# Changing a minibinder against a housefly glutathione S-transferase

The target is the C-terminal domain of glutathione S-transferase 3 from Musca domestica.

Target sequence: CPKKRALINQRLYFDMGTLWKSYADYTYPQFRENKPADPELFKKFESALEFLNIFLSQSKYAAGQTMTLADLAILASVSTFDVVQMDLSKYEHILRWYNMLKDTAPGAAENWAGCLEMKKYF

Starting binder: MDELAAFLLERIEELQEELMKLWQELENQDHFDEKGVKKLFKLINIIRFFNFFLELLERLEERER

In silico complex, binder last:
Amino acid sequence: CPKKRALINQRLYFDMGTLWKSYADYTYPQFRENKPADPELFKKFESALEFLNIFLSQSKYAAGQTMTLADLAILASVSTFDVVQMDLSKYEHILRWYNMLKDTAPGAAENWAGCLEMKKYF
Amino acid sequence: MDELAAFLLERIEELQEELMKLWQELENQDHFDEKGVKKLFKLINIIRFFNFFLELLERLEERER
């Protein structure tokens, strides 16, 4: 279905260009250069989390009522946030979705292993 | 520094092309192929590692000014 495929692709671009990008922009200077936390970059990251929470308030999964590859891509990002112990407590729809998928999604073990490897550099 | 940055950028571009091809292949299936999904997560992770090292290199160049 072209409409479903377009939404799935939009969620992939959101993950790469907004959700993960804002996380990386906020965190990489802190981890590698001991720079202080930049509140404007954190605000962008919070905005990305708010968008994701809204998407998940509107459907059970990232791109609708069934699990798709969009969920797997976004799971990689949210699992990284979990591994580094970010406080996601105010994003109830992200938490509902994440708790549903984190241990049961296809490839969950591989995803978690990759997040643990990435954590070594943060 | 310039050679390392060019190497990392080229590798990232190649891996992103592979990721998008894999994404398209998996999306055309009615199920989540286990090997394909594992490769998907591996590619995502590798691209993120290379982007992390590219960011580090940019920061080191800034400090040398």
């Amino acid at each position: 279905c072209p409409k479903k495929r377009a939404l799935i692709n939009q969620r992939l671009y959101f993950d790469m260009g907004t959700l993960w990008k804002s996380y990386a922009d906020y965190t990489y200077p802190q981890f590698r250069e001991n720079k202080p936390a930049d509140p404007e970059l954190f605000k962008k990251f919070e905005s990305a989390l708010e968008f994701l929470n809204i998407f998940l308030s509107q459907s059970k999964y990232a791109a609708g009522q069934t699990m798709t590859l969009a969920d797997l891509a976004i799971l990689a990002s949210v699992s990284t946030f979990d591994v580094v112990q970010m406080d996601l407590s105010k994003y109830e729809h992200i938490l509902r979705w994440y708790n549903m998928l984190k241990d049961t999604a296809p490839g969950a073990a591989e995803n978690w292993a990759g997040c643990l490897e990435m954590k070594k550099y943060f | 520094m310039d050679e390392l940055a060019a190497f990392l950028l080229e590798r990232i571009e190649e891996l992103q092309e592979e990721l998008m091809k894999l994404w398209q292949e998996l999306e055309n299936q009615d199920h989540f192929d286990e090997k394909g999904v594992k490769k998907l997560f591996k590619l995502i992770n590798i691209i993120r590692f290379f982007n992390f090292f590219l960011e580090l290199l940019e920061r080191l160049e800034e400090r040398e000014r």

Every structure and effect described here comes from computer prediction, with no binding measured.

## Arginine 48 to asparagine

How's binding affected by changing the binder's arginine 48 to asparagine?

Prediction: Negatively. From the second helix, Arg48 forms a salt bridge with target Asp15, hydrogen-bonds to Ser77 and the Ala76 backbone, and rests against Trp20. Short, uncharged asparagine loses these interactions, and the binder shifts. The starting design remains the baseline, which changes only when a mutant beats it.

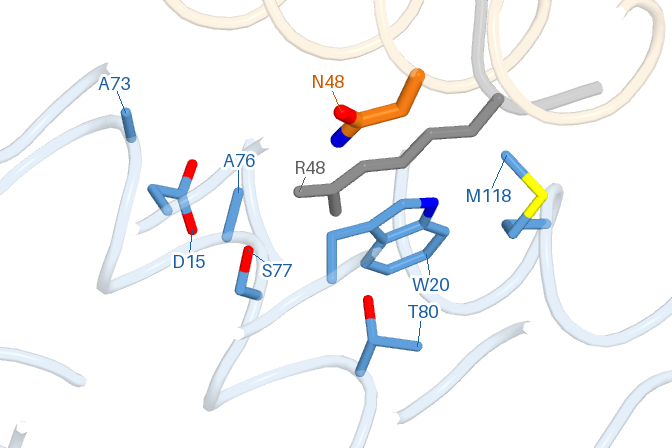
Arginine 48 to asparagine by target Asp15, Trp20 and Ser77, with the old side chain gray, the new orange and target residues blue. Here and below, any dashes link polar atoms that lie close in one sampled model; a bond that most other predictions lack is treated as absent in the text.

## Phenylalanine 52 to glutamine, leucine 60 to glutamate

For binding, is this mutant an upgrade or a downgrade?

Prediction: A large downgrade. On the second helix, Phe52 meets target Tyr28, Arg32, Tyr121 and Phe122, while glutamine keeps only Phe122. Binder position 60 makes no lasting contact either way, so the lost ring is the likelier cause.

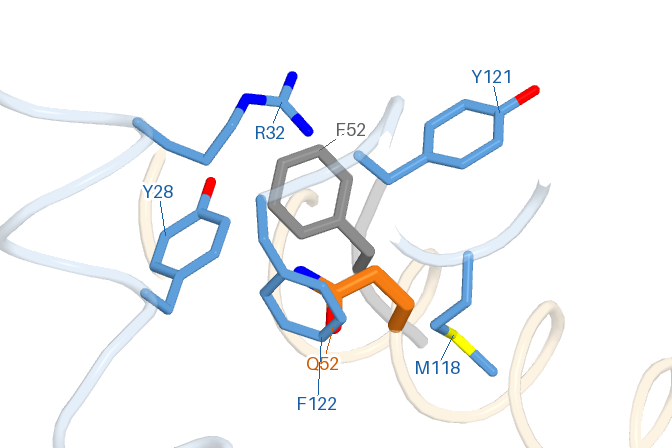
Phenylalanine 52 to glutamine by target Tyr28, Arg32, Tyr121 and Phe122.

## Leucine 26 to tryptophan

Would I regret ordering this mutant, binding-wise?

Prediction: Probably; binding gets much worse. Leu26, on the first helix, leans against target Leu69. Tryptophan finds no stable partner and the binder moves, suggesting it is too bulky.

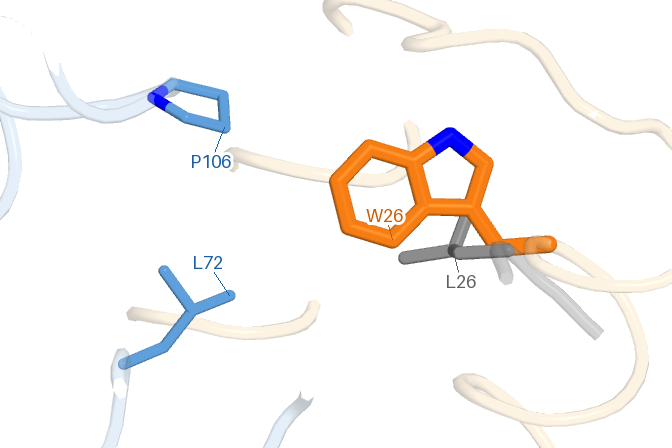
Leucine 26 to tryptophan by target Leu72 and Pro106, with the old binder overlaid on the new pose.

## Leucine 40 to glutamine

How's binding affected by this change?

Prediction: Negatively. Leu40, on the second helix, nestles against target Leu72. Glutamine only grazes Leu69, Leu72 and Ala73, a greasy patch that probably suits its polar amide poorly.

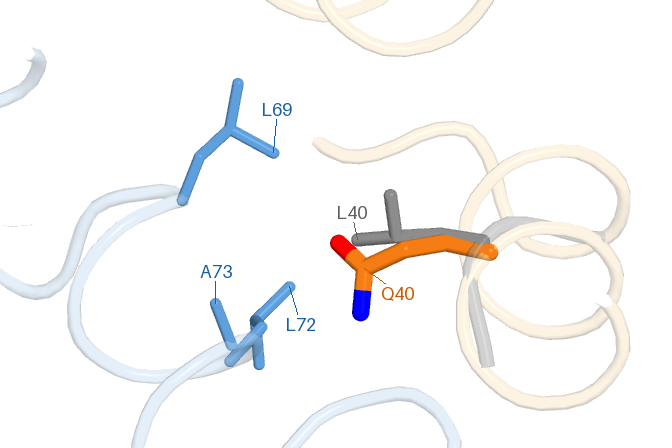
Leucine 40 to glutamine by target Leu69, Leu72 and Ala73.

## Leucine 40 to threonine, arginine 59 to lysine

Is this pair an upgrade or a downgrade for binding?

Prediction: A large downgrade. Threonine still reaches target Leu72, but lysine, late in the second helix, loses arginine's salt bridge to target Glu33. Either change could be responsible.

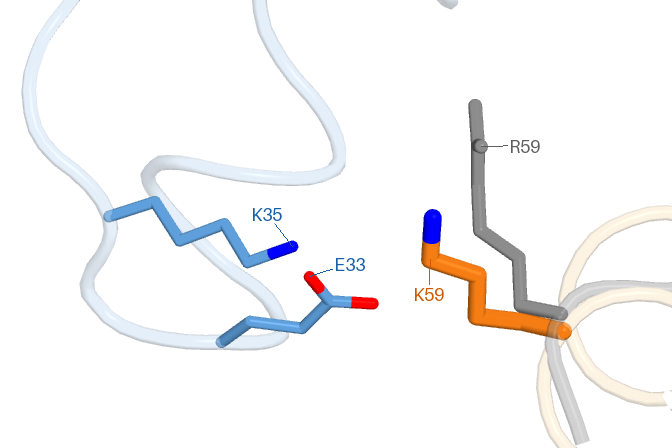
Arginine 59 to lysine by target Glu33 and Lys35, with the old binder overlaid on the new pose.

## Asparagine 28 to methionine

Is this change something I'd regret ordering?

Prediction: Not really; binding is about the same. Asn28, on the first helix, hydrogen-bonds to target Arg5, which methionine merely brushes. That bond seems dispensable, but with no gain the baseline stays.

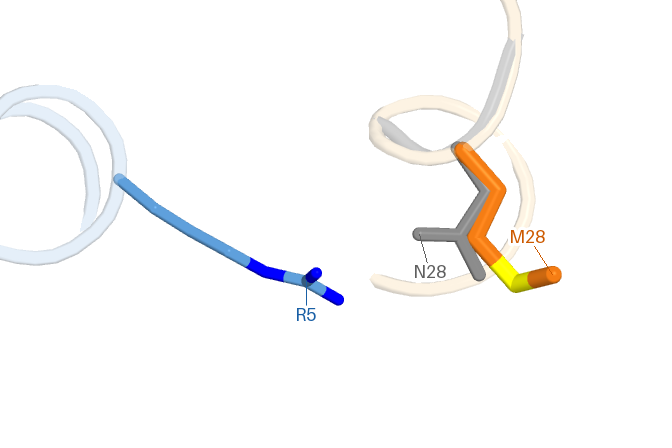
Asparagine 28 to methionine by target Arg5.

## Phenylalanine 49 to histidine, phenylalanine 52 to proline

How's binding affected by these changes?

Prediction: Very negatively. Histidine retains target Met118 but loses Glu117 and Tyr121, and proline retains only target Tyr28. Proline may also distort the binder's second helix.

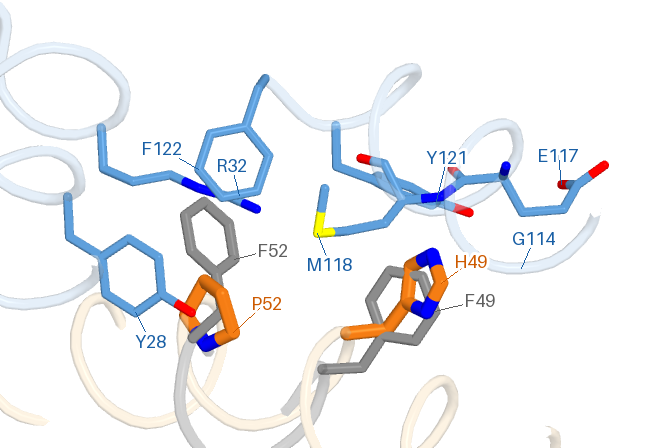
Phenylalanine 49 to histidine and phenylalanine 52 to proline by target Tyr28, Met118 and Tyr121.

## Tryptophan 23 to tyrosine

For binding, is this mutant an upgrade or a downgrade?

Prediction: An upgrade, and the new baseline. Trp23, on the first helix, touches target Ile8, Leu12, Leu69, Ala70 and Ala73 and hydrogen-bonds to Asn9. Tyrosine keeps just Leu12 and Leu69, so its own contacts don't explain the gain. The smaller ring may let the binder settle better: binder Ile44 now reaches target Ala76, and binder Glu55 forms a salt bridge with target Arg32.

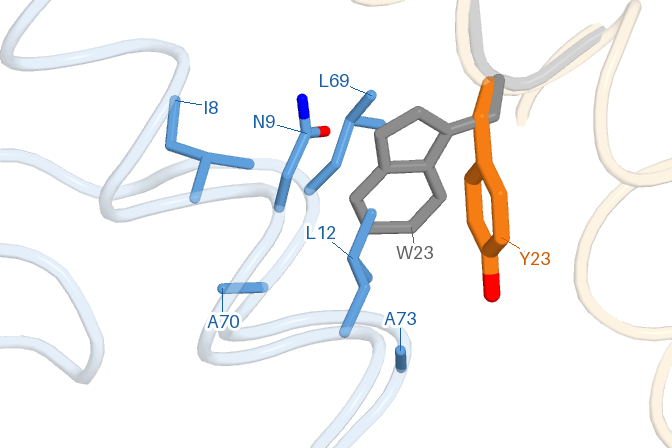
Tryptophan 23 to tyrosine by target Asn9, Leu12 and Leu69.

## Glutamate 27 to leucine, lysine 42 to tyrosine

Would I regret ordering this pair?

Prediction: No, it improves binding, and both changes join the baseline. On the first helix, leucine trades a salt bridge with target Arg5 for nonpolar contact with Arg5, Ile8 and Leu69. On the second, tyrosine drops lysine's contact with target Glu110. The added hydrophobic contact plausibly helps, though neither change is tested alone.

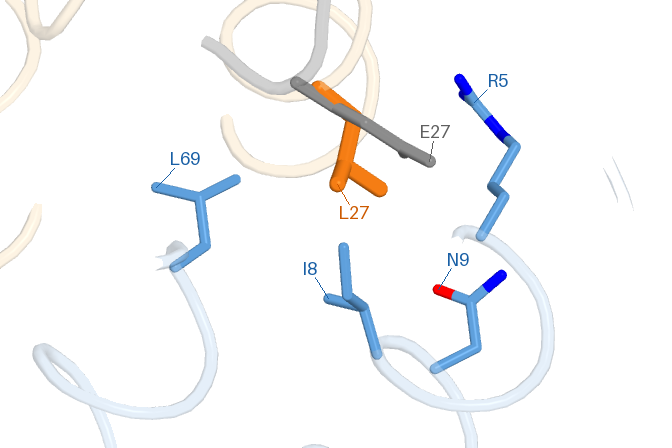
Glutamate 27 to leucine by target Arg5, Ile8 and Leu69.

## Tyrosine 23 to histidine, phenylalanine 41 to methionine

How's binding affected in this mutant?

Prediction: Very negatively. In the baseline, Tyr23 meets target Leu12, and Phe41, on the second helix, covers target Leu72, Ala76, Gly107 and Asn111. The mutant cannot be placed reliably, so its contacts offer no explanation.

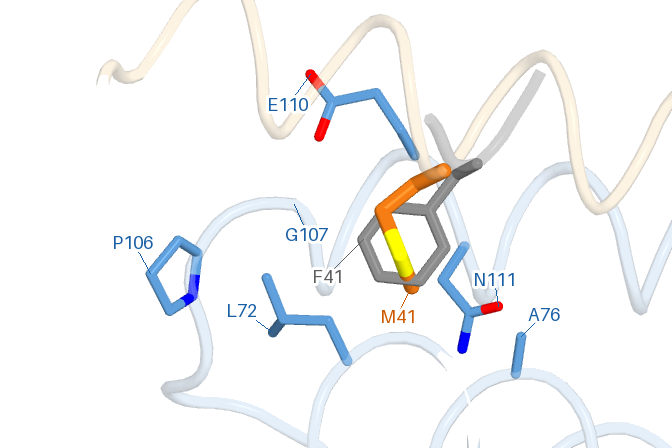
Phenylalanine 41 to methionine by target Leu72, Ala76 and Asn111.

## Phenylalanine 41 to tryptophan, phenylalanine 52 to methionine

Do these changes make an upgrade or a downgrade?

Prediction: A large downgrade in binding. Tryptophan adds contacts with target Leu75 and Glu110 and a hydrogen bond to the Pro106 backbone, but methionine lets go of target Tyr28, Phe31 and Arg32. The binder shifts, so crowding at 41 or lost coverage at 52 may be to blame.

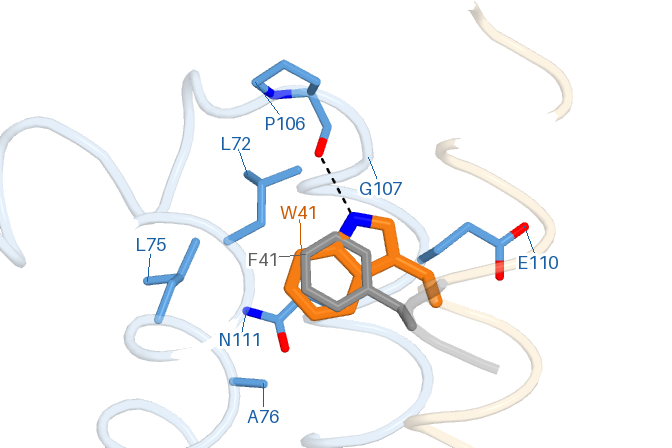
Phenylalanine 41 to tryptophan by target Leu72, Leu75 and Pro106.

## Leucine 26 to valine, phenylalanine 32 to tryptophan

Is this mutant something I'd regret ordering?

Prediction: Probably; binding gets much worse. Shorter valine hardly reaches target Leu69. Phe32, in the loop between the binder's helices, spans target Met67, Thr68, Leu69, Leu72 and Pro106, and tryptophan loses Met67 and Pro106. Both losses may matter.

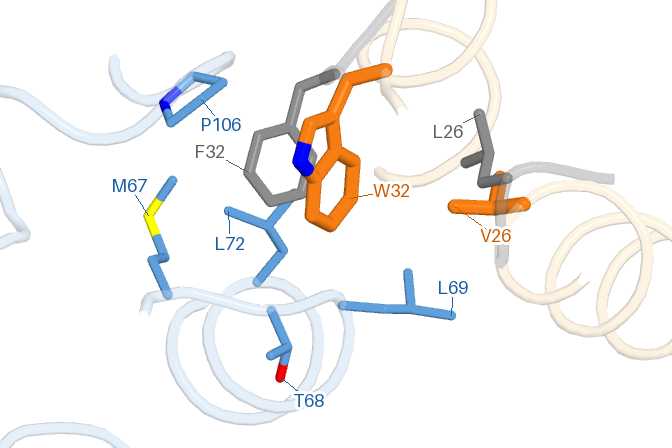
Leucine 26 to valine and phenylalanine 32 to tryptophan by target Met67, Leu69 and Pro106.

## Phenylalanine 41 to glutamate, arginine 59 to leucine

How's binding affected by this pair?

Prediction: Very negatively. No trustworthy binding position emerges. Glutamate would bring a charge to the nonpolar patch at target Leu72 and Ala76, and leucine cannot replace the salt bridge to target Glu33; either could hurt.

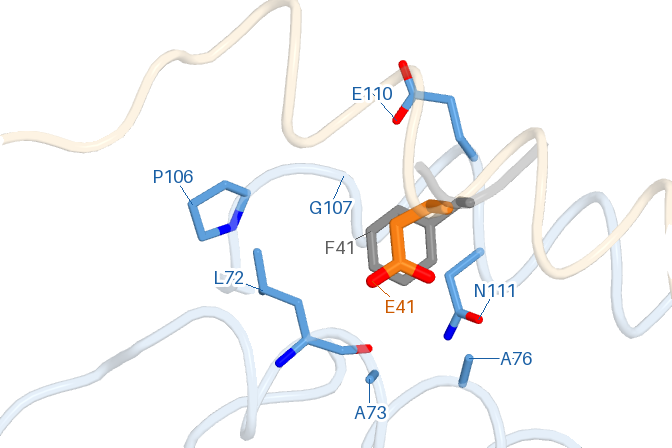
Phenylalanine 41 to glutamate by target Leu72, Ala76 and Glu110.

## Asparagine 45 to aspartate, glutamate 55 to methionine

For binding, is this an upgrade or a downgrade?

Prediction: A large downgrade. Both positions lie on the second helix. Aspartate loosens asparagine's contact with target Gly114 and may be repelled by target Glu110, while methionine swaps target Tyr28 for Phe31. Binder Arg48 also loses its bonds to target Asp15 and Ser77, which may contribute.

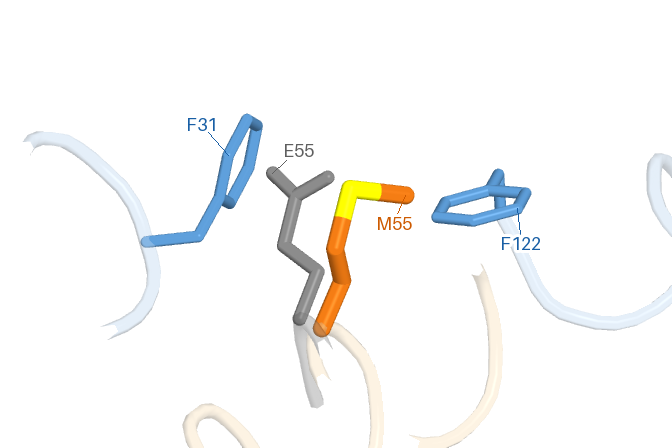
Glutamate 55 to methionine by target Phe31 and Phe122, with the old binder overlaid on the new pose.

## Phenylalanine 41 to methionine, phenylalanine 52 to glutamine

Would I regret ordering these changes?

Prediction: Probably; binding gets much worse. Methionine loses target Ala76, and glutamine again holds only target Phe122. Flexible chains seem to cover these surfaces less well than rings, though the blame cannot be divided.

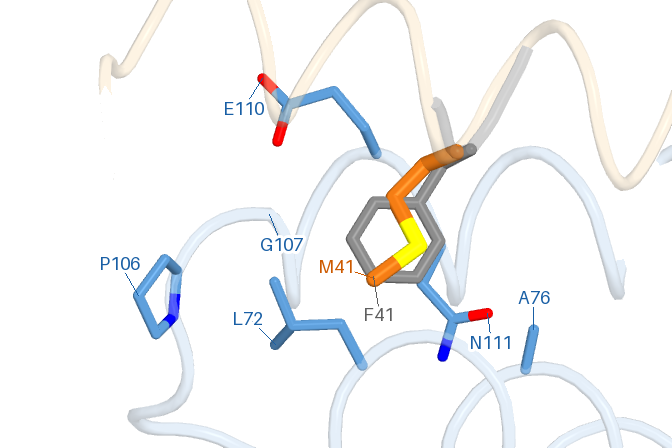
Phenylalanine 41 to methionine by target Leu72, Ala76 and Asn111.

## Phenylalanine 32 to isoleucine

How's binding affected by this change?

Prediction: Negatively. Phenylalanine's broad contact shrinks to a glancing touch on target Met67. Isoleucine is hydrophobic too, so reach and shape probably matter here.

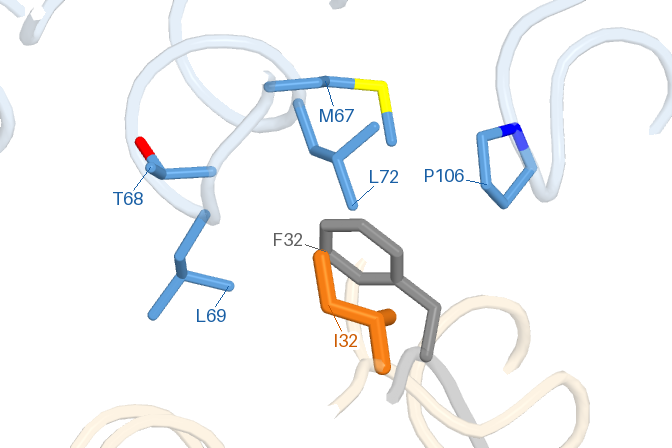
Phenylalanine 32 to isoleucine by target Met67, Leu69 and Leu72.

## Phenylalanine 32 to tyrosine, leucine 56 to phenylalanine

Is this mutant an upgrade or a downgrade for binding?

Prediction: A downgrade. Tyrosine gains a hydrogen bond to the target's Leu69 backbone but loses Leu72 and Pro106. On the second helix, phenylalanine only skims target Arg32, which leucine lies against. The new bond apparently cannot offset these losses.

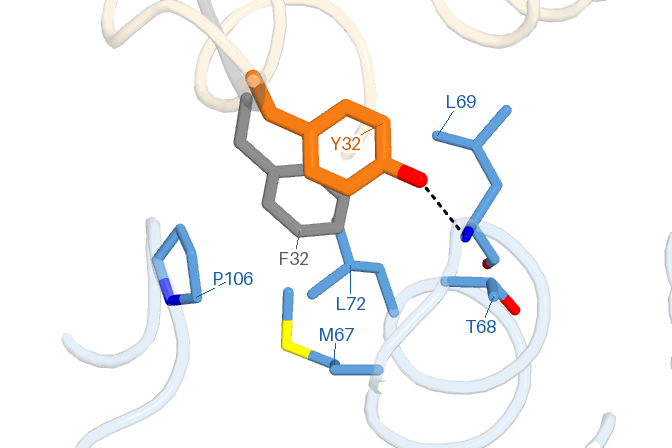
Phenylalanine 32 to tyrosine by target Leu69, Leu72 and Pro106.

## Phenylalanine 49 to leucine, glutamate 55 to glutamine

Is this pair something I'd regret ordering?

Prediction: No, it improves binding and becomes the baseline. Leucine keeps target Tyr121 and gives up Met118, which binder Asn45 now touches. Glutamine has less contact with target Tyr28 but removes a negative charge near target Glu33, which binder Leu56 now reaches. Reduced repulsion may help, though the changes are not separated.

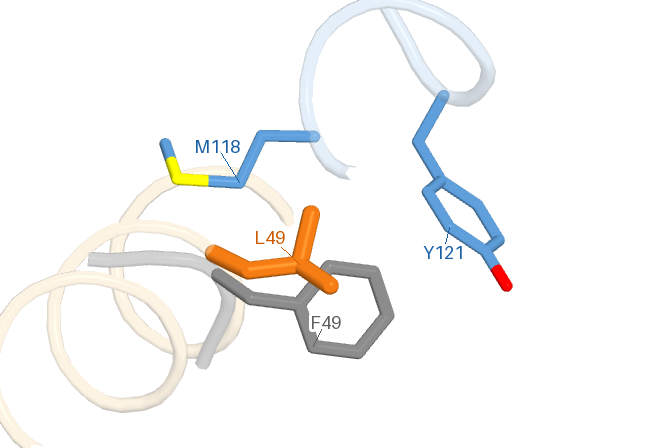
Phenylalanine 49 to leucine by target Met118 and Tyr121.

## The resulting design

The best design carries Tyr23, Leu27, Tyr42, Leu49 and Gln55. It is predicted to bind far better than the start, with a confidently modelled interface.

Final binder: MDELAAFLLERIEELQEELMKLYQELLNQDHFDEKGVKKLFYLINIIRLFNFFLQLLERLEERER

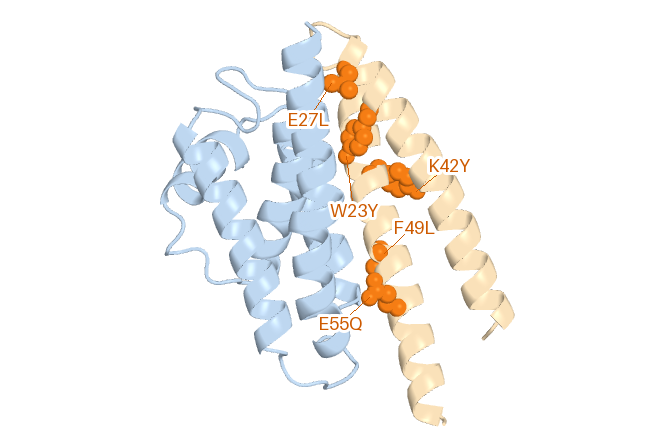
The final complex, with the target pale blue, the binder pale orange and changed side chains as orange spheres.

## What this target wants

The predictions favor close-fitting nonpolar side chains around target Leu69 and Leu72: leucine at binder positions 26 and 40, and phenylalanine at 32. They also favor phenylalanine at binder positions 41, over target Ala76, and 52, by target Tyr28 and Phe122, although these are only changed in pairs. Tyrosine beats tryptophan at binder position 23, and paired changes support leucine at 27 and 49 and neutral glutamine at 55.

Among charged contacts, the predictions favor binder Arg48 reaching target Asp15 and, less certainly, binder Arg59 reaching target Glu33. They argue against polar groups on the greasy patches, acids near target Glu33 or Glu110, proline within the second helix, and tryptophan added merely for more contact.